Mutations in a minibinder against EngB

The target is the probable GTP-binding protein EngB from the Patescibacteria group.

Target sequence: MRIESAIFRKGIRGNDNILFEEKPQVAFVGRSNVGKSSLMNCLLNRNDLVKSGKMPGKTREINFFLVNGKILFVDLPGYGYANLPIDVREQLVRMIQWYFFQKVFKRKAVLVLDAKVGPNDMDIEMYRILREQREEVIIVANKIDTLNQKEKNQQIKMISEKMPGAEIIPCSAKTKEGRDLILKRIFS

Starting binder sequence: ETEFERFFRVRKRLLKIMGFSDPEEIALSEEAYKAFLETYGSFDDFDDDDDDEEFARLYRRRRRAARR

Folding the sequences together gives this model.
Amino acid sequence: MRIESAIFRKGIRGNDNILFEEKPQVAFVGRSNVGKSSLMNCLLNRNDLVKSGKMPGKTREINFFLVNGKILFVDLPGYGYANLPIDVREQLVRMIQWYFFQKVFKRKAVLVLDAKVGPNDMDIEMYRILREQREEVIIVANKIDTLNQKEKNQQIKMISEKMPGAEIIPCSAKTKEGRDLILKRIFS
Amino acid sequence: ETEFERFFRVRKRLLKIMGFSDPEEIALSEEAYKAFLETYGSFDDFDDDDDDEEFARLYRRRRRAARR
């Protein structure tokens, strides 16, 4: 799959007609600091289309990007950012839950992990929730450029053990390793 | 299981993911959501900025009362 265009469409905090367009959605979710924005930019061949929002207390949005005029990439708020005020964290829960409870035309979920760190209990629970909701879930283990081959094999095995049944694609947004496999999988 | 019950069952787990580990805090969040729905009638209306501010006020009020 070749990326021919990618444009920001809009950011939403809830109910919006963009959800009901007859376009497949690929929703990206993960803890803060796993490199989700960098991964999305890597997939789209862009440097700074997808922005990283790390400012404490700042309200976040669900951001939609139209890809090749046909598919929506959906950037969900990161979870597990310890410095956010409790009411902001609750708002993020509302946004994530609301999004996945909407019946959209077609959806795939990409759960992004840091391969060096691996999943924590939050990531494992997010994976379980998505599977119970019958979402098609792909695990992308990012930042493999920080690992040698032995470490890479070890970390992929550990992720597979902690997230049984997961489809796992190792990648590096920095080197583009795994990029084409991810694109093939999310556009299939 | 009703759609309402399923929604709140999933919500409890997402709250834990967001760092809500105290069962009382989780229950307070659920109570604030239910109170909001009793007043305003729909989750779909909850995504308005005014509704978001009203939910935040209800949650903070209940949290303050529980800490006394």

All structures and binding changes here are computed rather than measured, and reflect how a model judges each variant's interface.

The first design mutates the starting binder's Leu14 to His, Gly19 to Asp and Phe46 to Glu. Predicted affinity is lower. In the parent, Leu14 on the first helix lies against target Gln97, Met126 and Ile129, while two loop residues, Gly19 and Phe46, graze target Arg89 and rest on target Arg94, respectively. The variant cannot be placed reliably on the target, so its contacts are unknown. Making two hydrophobic side chains polar is a plausible cause, but no single mutation can be blamed.

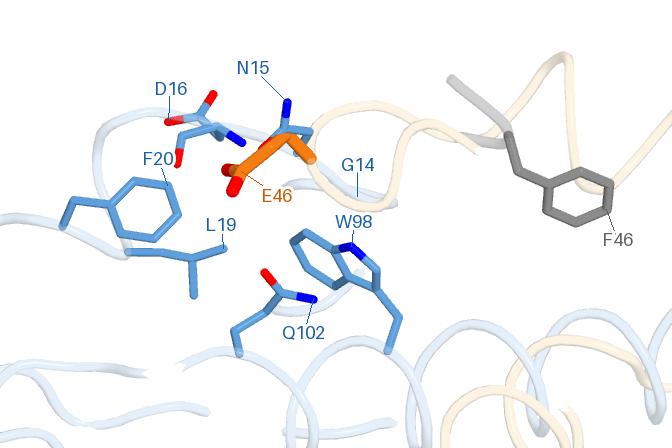
Phe46 to Glu, laid onto the parent's pose near target Gly14, Asn15 and Trp98, with the old side chain gray, the new one orange and target residues blue. Dashes in these pictures mark polar contacts in a single prediction; a bond that most other predictions lack is treated as absent in the text.

Binder Asp47 to Val, in the loop before the third helix, gives a design expected to be a stronger binder. The aspartate only brushes target Arg13, whereas valine packs against it. An arginine offers a hydrocarbon stem as well as a charge, and a small hydrophobic residue may use that surface better than an acid that forms no salt bridge. This design becomes the parent.

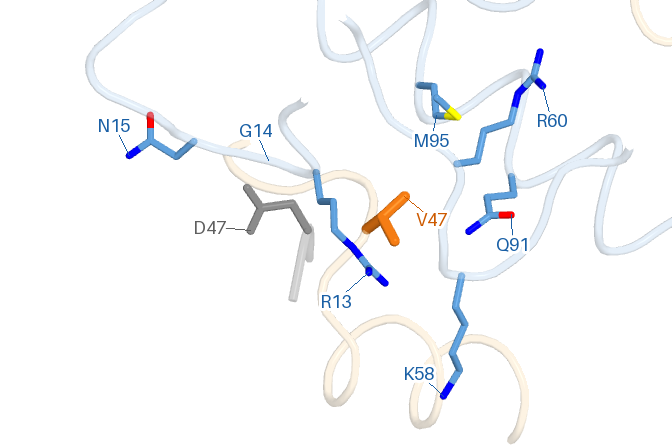
Asp47 to Val, with target Arg13, Gly14, Gln91 and Met95.

Changing Asp52 to Ser in the binder's third helix leaves predicted affinity about the same. A salt bridge to target Arg94 becomes a hydrogen bond to the same residue, and binder Phe55 loses its contact with that arginine. A neutral polar group appears to serve about as well as a charge here. The parent is retained.

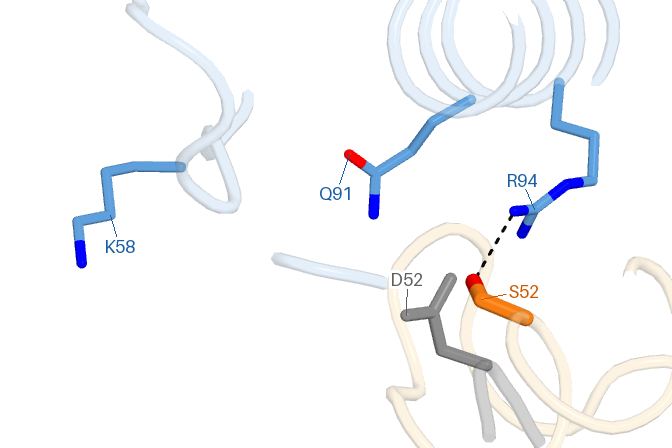
Asp52 to Ser, with target Gln91 and Arg94.

With Phe46 to Ala, the design is expected to be a weaker binder. In the current parent, this loop phenylalanine lies against target Gly14 and Trp98. Alanine reaches neither and only skims target Arg94. Binder Tyr59 gains a contact with target Ile86, but that apparently does not repay the lost hydrophobic surface. Phe46 stays.

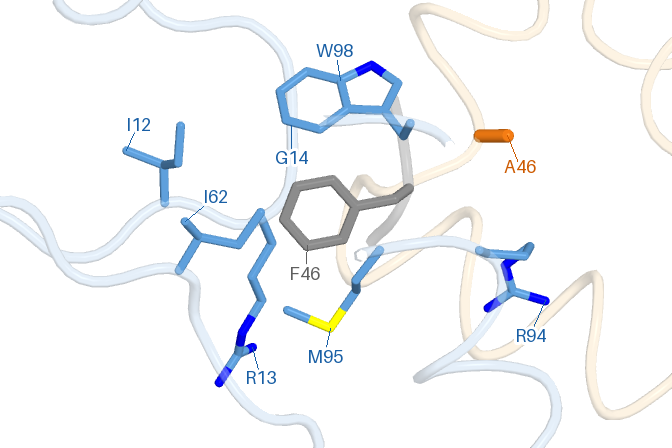
Phe46 to Ala, with target Gly14, Arg94 and Trp98.

The next design combines binder Arg13 to Ala with Asp51 to Ala, and predicted affinity is higher. On the first helix, the arginine packs against target Glu125 and Ile129 and forms salt bridges with target Glu125 and Glu132. Alanine keeps the packing and gives up the bridges. Position 51 has no lasting contact in either form. The contacts do not explain the gain, though alanine's preference for helices could help at either site. Both mutations carry forward.

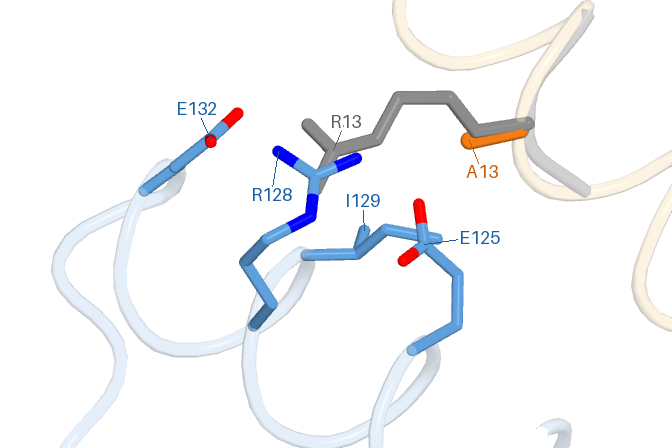
Binder Arg13 to Ala, with target Glu125, Ile129 and Glu132.

Ile17 to Val together with Phe36 to Leu is expected to make a stronger binder. Valine, on the first helix, keeps isoleucine's contacts with target Tyr79, Glu125 and Met126 but no longer reaches Met122. On the second helix, Leu36 just meets target Arg94, where phenylalanine had no steady partner. Binder Leu14 gains target Ile96 and binder Tyr33 gains target Glu90, while binder Leu15, Phe20 and Phe55 each lose some packing. The smaller side chains may let the helices settle differently, but their effects cannot be separated. The pair joins the parent.

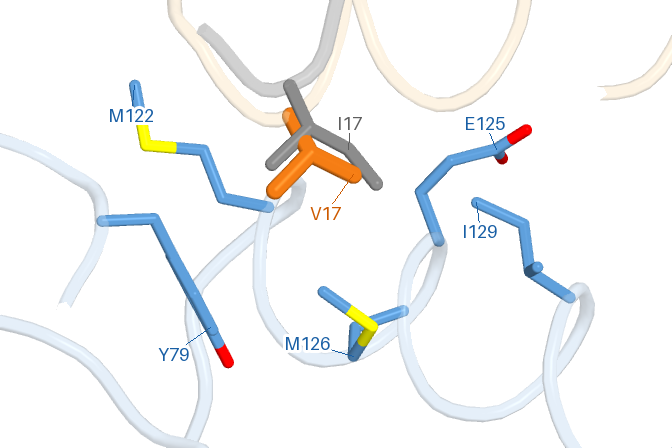
Ile17 to Val, with target Tyr79, Met122, Glu125 and Met126.

Phe7 to His, Arg11 to Tyr and Glu53 to Arg come in one design, whose predicted affinity is higher. The clearest change is at position 11 on the first helix. Arginine forms a salt bridge with target Glu90, whereas tyrosine hydrogen bonds to it and packs along target Glu90, Val93 and Arg94. The ring thus adds nonpolar coverage while keeping a polar partner for the acid, a plausible though untested source of the gain. His7 retains the contact with target Phe101 and a backbone hydrogen bond with target Gln97, although it no longer packs against the latter. Position 53 stays out of the interface. All three are kept.

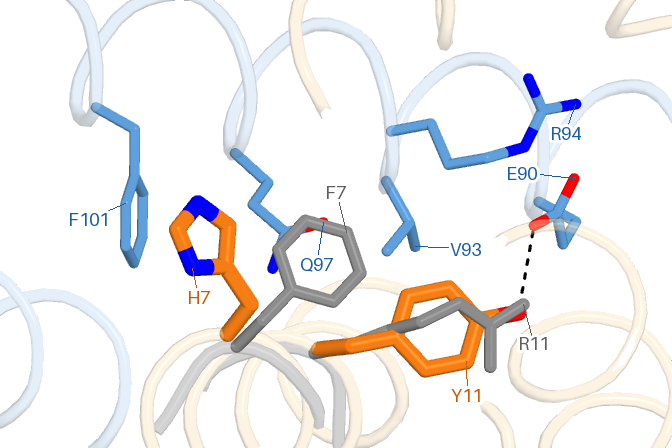
Arg11 to Tyr and Phe7 to His, with target Glu90, Val93, Arg94, Gln97 and Phe101.

A design with Glu31 to Ala, Phe46 to Leu, Asp48 to Gly and Arg57 to Glu is expected to be a stronger binder. The mutated residues themselves show little change. Helical positions 31 and 57 have no steady target contact, position 46 keeps its backbone hydrogen bond with target Arg94, and position 48 still only grazes target Arg13. Elsewhere, binder Leu36 now packs against target Arg94 and binder Asp44 hydrogen bonds to target Gln102, while binder Val47 leaves target Arg13. The loop may be rearranging, perhaps helped by glycine's flexibility. This design becomes the parent.

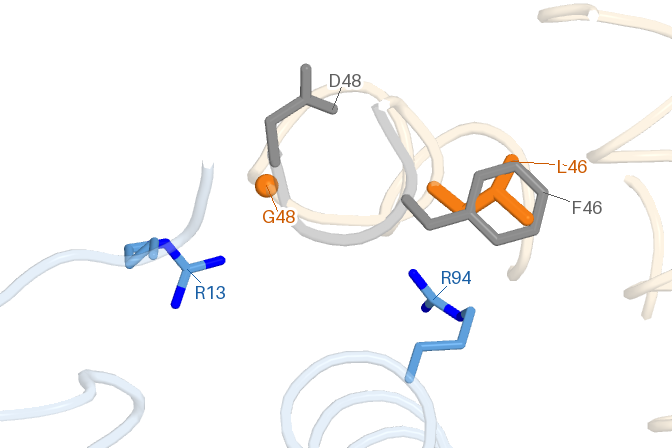
Phe46 to Leu and Asp48 to Gly, with target Arg13 and Arg94.

Phe55 to Pro makes predicted affinity much lower. The phenylalanine projects from the third helix onto target Glu90 and Arg94, and proline holds no contact with the target. Binder Met18 and Gly19 also lose their backbone hydrogen bonds with target Arg89. Proline both removes the ring and lacks the amide hydrogen a helix needs, so lost packing and a distorted helix probably both contribute. The parent stands.

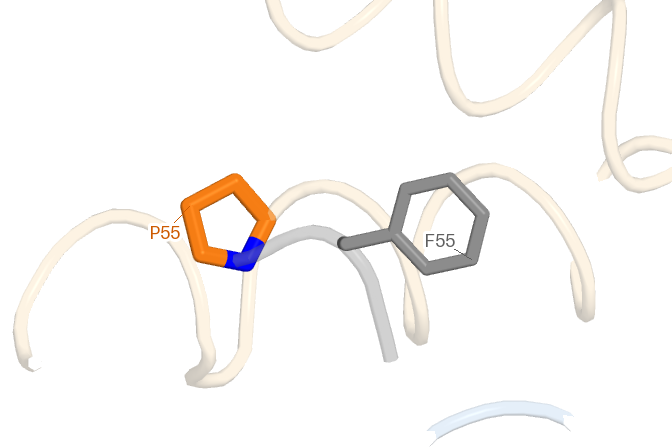
Phe55 to Pro, with the old binder laid onto the new pose and no target residue near enough to draw.

Pairing Ala13 to Val with Leu15 to Pro yields what is expected to be a much weaker binder. Val13 keeps target Ile129 but loses Glu125, and Pro15 gives up leucine's contact with target Val93. The effect spreads along the first helix, as binder Tyr11 loses its hydrogen bond to target Glu90 and its packing on Arg94, and binder Leu14 loses target Ile96. Proline within this heavily engaged helix is the likelier cause, though valine may share the blame. Neither is kept.

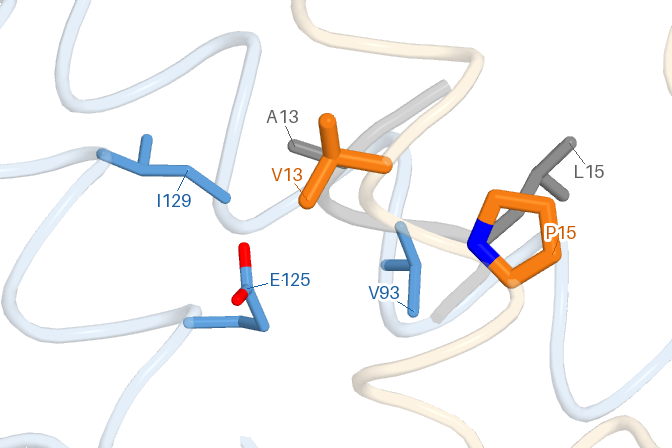
Ala13 to Val and Leu15 to Pro, with target Val93, Glu125 and Ile129.

After Arg6 to Lys, near the start of the first helix, predicted affinity is essentially unchanged. Both side chains lie against target Phe101, but lysine drops the hydrogen bond to target Gln133. That bond seems to matter little, and either long stem can cover the ring. The parent keeps Arg6.

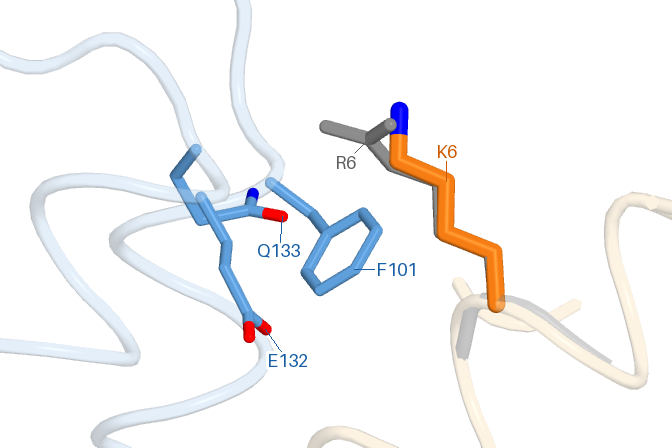
Arg6 to Lys, with target Phe101, Glu132 and Gln133.

The design with binder Phe20 to Leu is expected to be a weaker binder. From the loop after the first helix, phenylalanine spans target Ile86, Arg89 and Glu90, while leucine reaches only Arg89. Binder Tyr11, Leu14 and Met18 lose contacts too, and a new salt bridge from binder Glu25 to target Arg89 does not make up the difference. The site appears to need the breadth of a ring as well as hydrophobicity, and Phe20 remains.

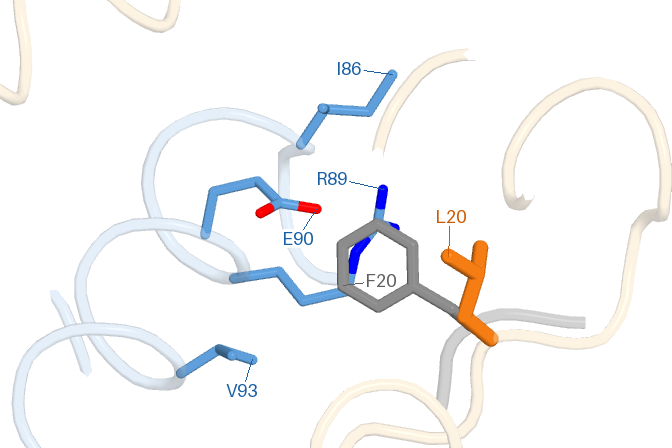
Binder Phe20 to Leu, with target Ile86, Arg89 and Glu90.

Asp52 to Leu and Phe55 to Gln, both in the third helix, give a much lower predicted affinity. Leu52 packs against target Gln91 and Arg94 but forfeits this parent's salt bridges to target Arg13 and Arg94. Gln55 touches and hydrogen bonds to target Arg94 but no longer covers Glu90, and binder Tyr11 loses its hydrogen bond to that glutamate. Since serine was tolerated at position 52 in an earlier parent, losing the ring at 55 may matter more, although leucine cannot hydrogen bond as serine does. Both are dropped.

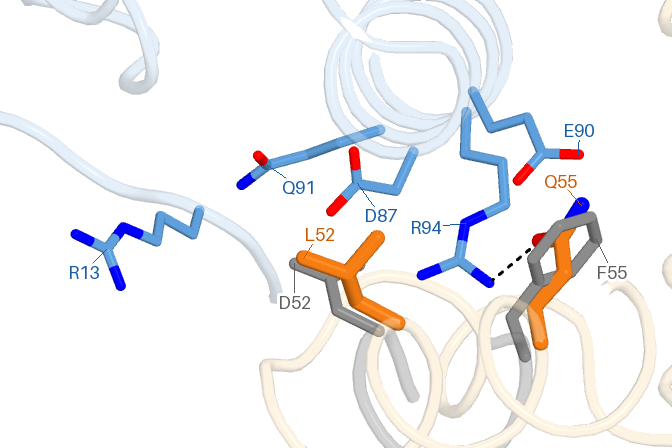
Asp52 to Leu and Phe55 to Gln, with target Arg13, Glu90, Gln91 and Arg94.

Ala13 to Phe, Asp44 to Ser, Asp49 to Glu and Ala51 to Tyr together are expected to make a far weaker binder. Like valine before it, Phe13 touches target Ile129 but not Glu125. In the loop, Ser44 trades the hydrogen bond to target Gln102 for a backbone bond with target Asn15. On the third helix, Glu49 preserves the salt bridge to target Arg13, and Tyr51 packs against target Arg94, which alanine hardly reaches. Binder Leu14, Met18 and Leu36 all lose contacts, suggesting that the added bulk shifts the binder, though no one mutation can be singled out. The parent is unchanged.

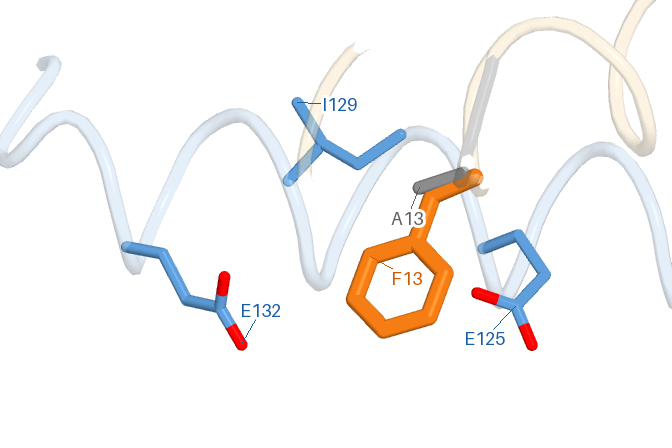
Ala13 to Phe, with target Glu125, Ile129 and Glu132.

Predicted affinity is lower for a design carrying Arg6 to Lys, His7 to Leu and Val10 to Tyr, all on the first helix. Lys6 and Leu7 keep their predecessors' contacts, and the lysine made little difference alone. Val10 touches only target Phe101, whereas tyrosine also reaches target Ile129, Glu132 and Gln133 and hydrogen bonds to Glu132. Binder Phe43 gains packing as well. However, binder Leu14 loses target Val93 and Met126, and binder Met18 loses its backbone bond with target Arg89. New contacts at the edge may be costing the helix its fit at the center. None of the three is kept.

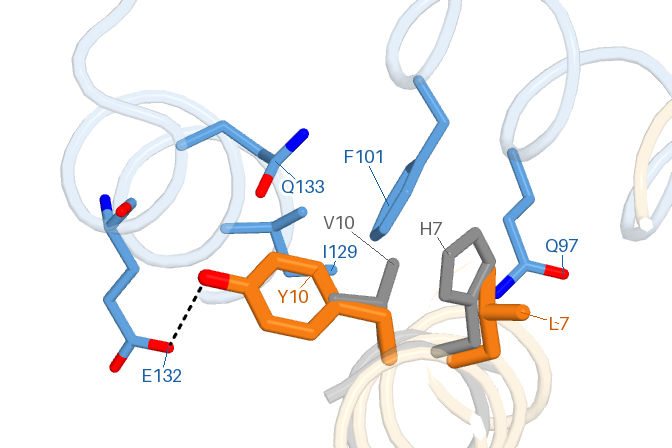
Val10 to Tyr and His7 to Leu, with target Gln97, Phe101, Ile129, Glu132 and Gln133.

Another design makes Val10 to Asp, Lys16 to Tyr, Leu46 to Asp and Asp52 to Asn, and is expected to be a much weaker binder. Asp10 hydrogen bonds to target Gln133 but leaves Phe101 and brings its negative charge near target Glu132. Binder Arg6 and His7 also come off target Phe101. Tyr16 adds packing against target Asp121, Met122 and Glu125, Asp46 keeps the backbone bond with target Arg94, and Asn52 replaces its salt bridges with a hydrogen bond to that arginine. Charge repulsion and the uncovered ring are plausible causes, but the other mutations may contribute. The parent is retained.

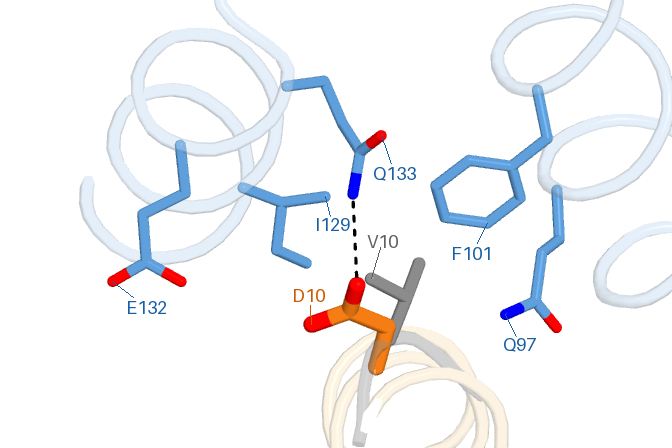
Val10 to Asp, with target Phe101, Glu132 and Gln133.

With Val10 to Lys and Ala51 to Asn, predicted affinity is much lower. Lysine turns from target Phe101 toward Glu132 and Gln133, hydrogen bonding to the glutamine. Binder Arg6 also loses target Phe101, though binder Phe43 moves onto it, and binder Leu14 loses target Ile96. Asn51, like alanine, scarcely meets target Arg94. Designs with a large, an acidic and a basic residue at position 10 all fare worse and all disturb Leu14, which suggests that compact valine helps seat the helix, although none tests this position alone. Neither mutation is kept.

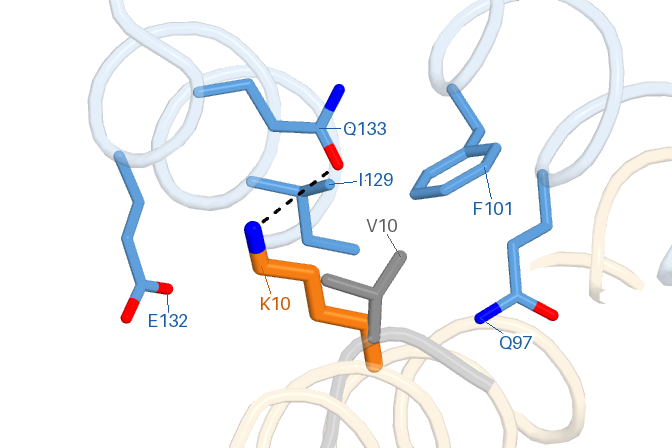
Val10 to Lys, with target Phe101, Glu132 and Gln133.

The best design overall is the parent formed when Glu31 to Ala, Phe46 to Leu, Asp48 to Gly and Arg57 to Glu were added. It also carries Phe7 to His, Arg11 to Tyr, Arg13 to Ala, Ile17 to Val, Phe36 to Leu, Asp47 to Val, Asp51 to Ala and Glu53 to Arg. Its predicted affinity is far higher than the starting binder's, and its interface is modelled with confidence.

Final binder sequence: ETEFERHFRVYKALLKVMGFSDPEEIALSEAAYKALLETYGSFDDLVGDDADREFAELYRRRRRAARR

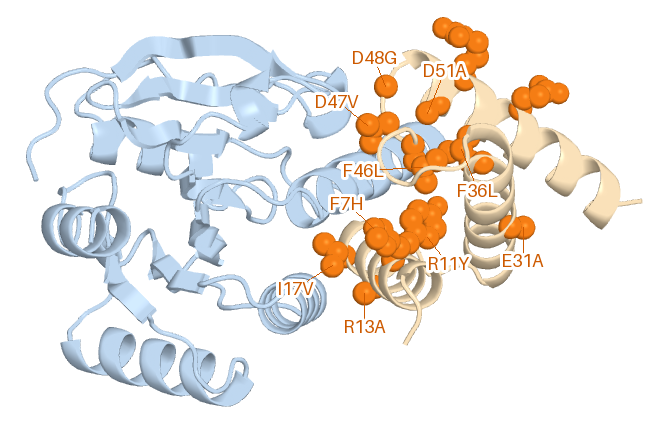
The final complex, with the target pale blue, the binder pale orange and the side chains that differ from the start as orange spheres.

The predictions favor an unbroken first helix that lays binder Leu14, Leu15, Val17 and Met18 on the hydrophobic surface formed by target Tyr79, Leu92, Val93, Ile96, Met126 and Ile129. Beside this core they favor compact residues, with Val10 against target Phe101 and Ala13 against target Glu125 and Ile129, though that evidence comes from combined mutations. Along the target helix running from Ile86 through Arg94, they favor aromatic rings at binder positions 11, 20 and 55, which cover the stems of charged side chains.

In the binder's long loop, the predictions favor hydrophobic residues, with Val at 47 and Leu or Phe at 46. Binder Asp49 and Asp52 pair with target arginines, but position 52 tolerated serine in an earlier parent, and position 6 accepts either Arg or Lys. The changes to avoid are proline in the contacting helices, smaller side chains at 20 or 55, alanine or an acid at 46, and probably charge or extra bulk at 10. Added contacts at the rim are not favored when they come at the expense of the packing around Leu14 and Met18.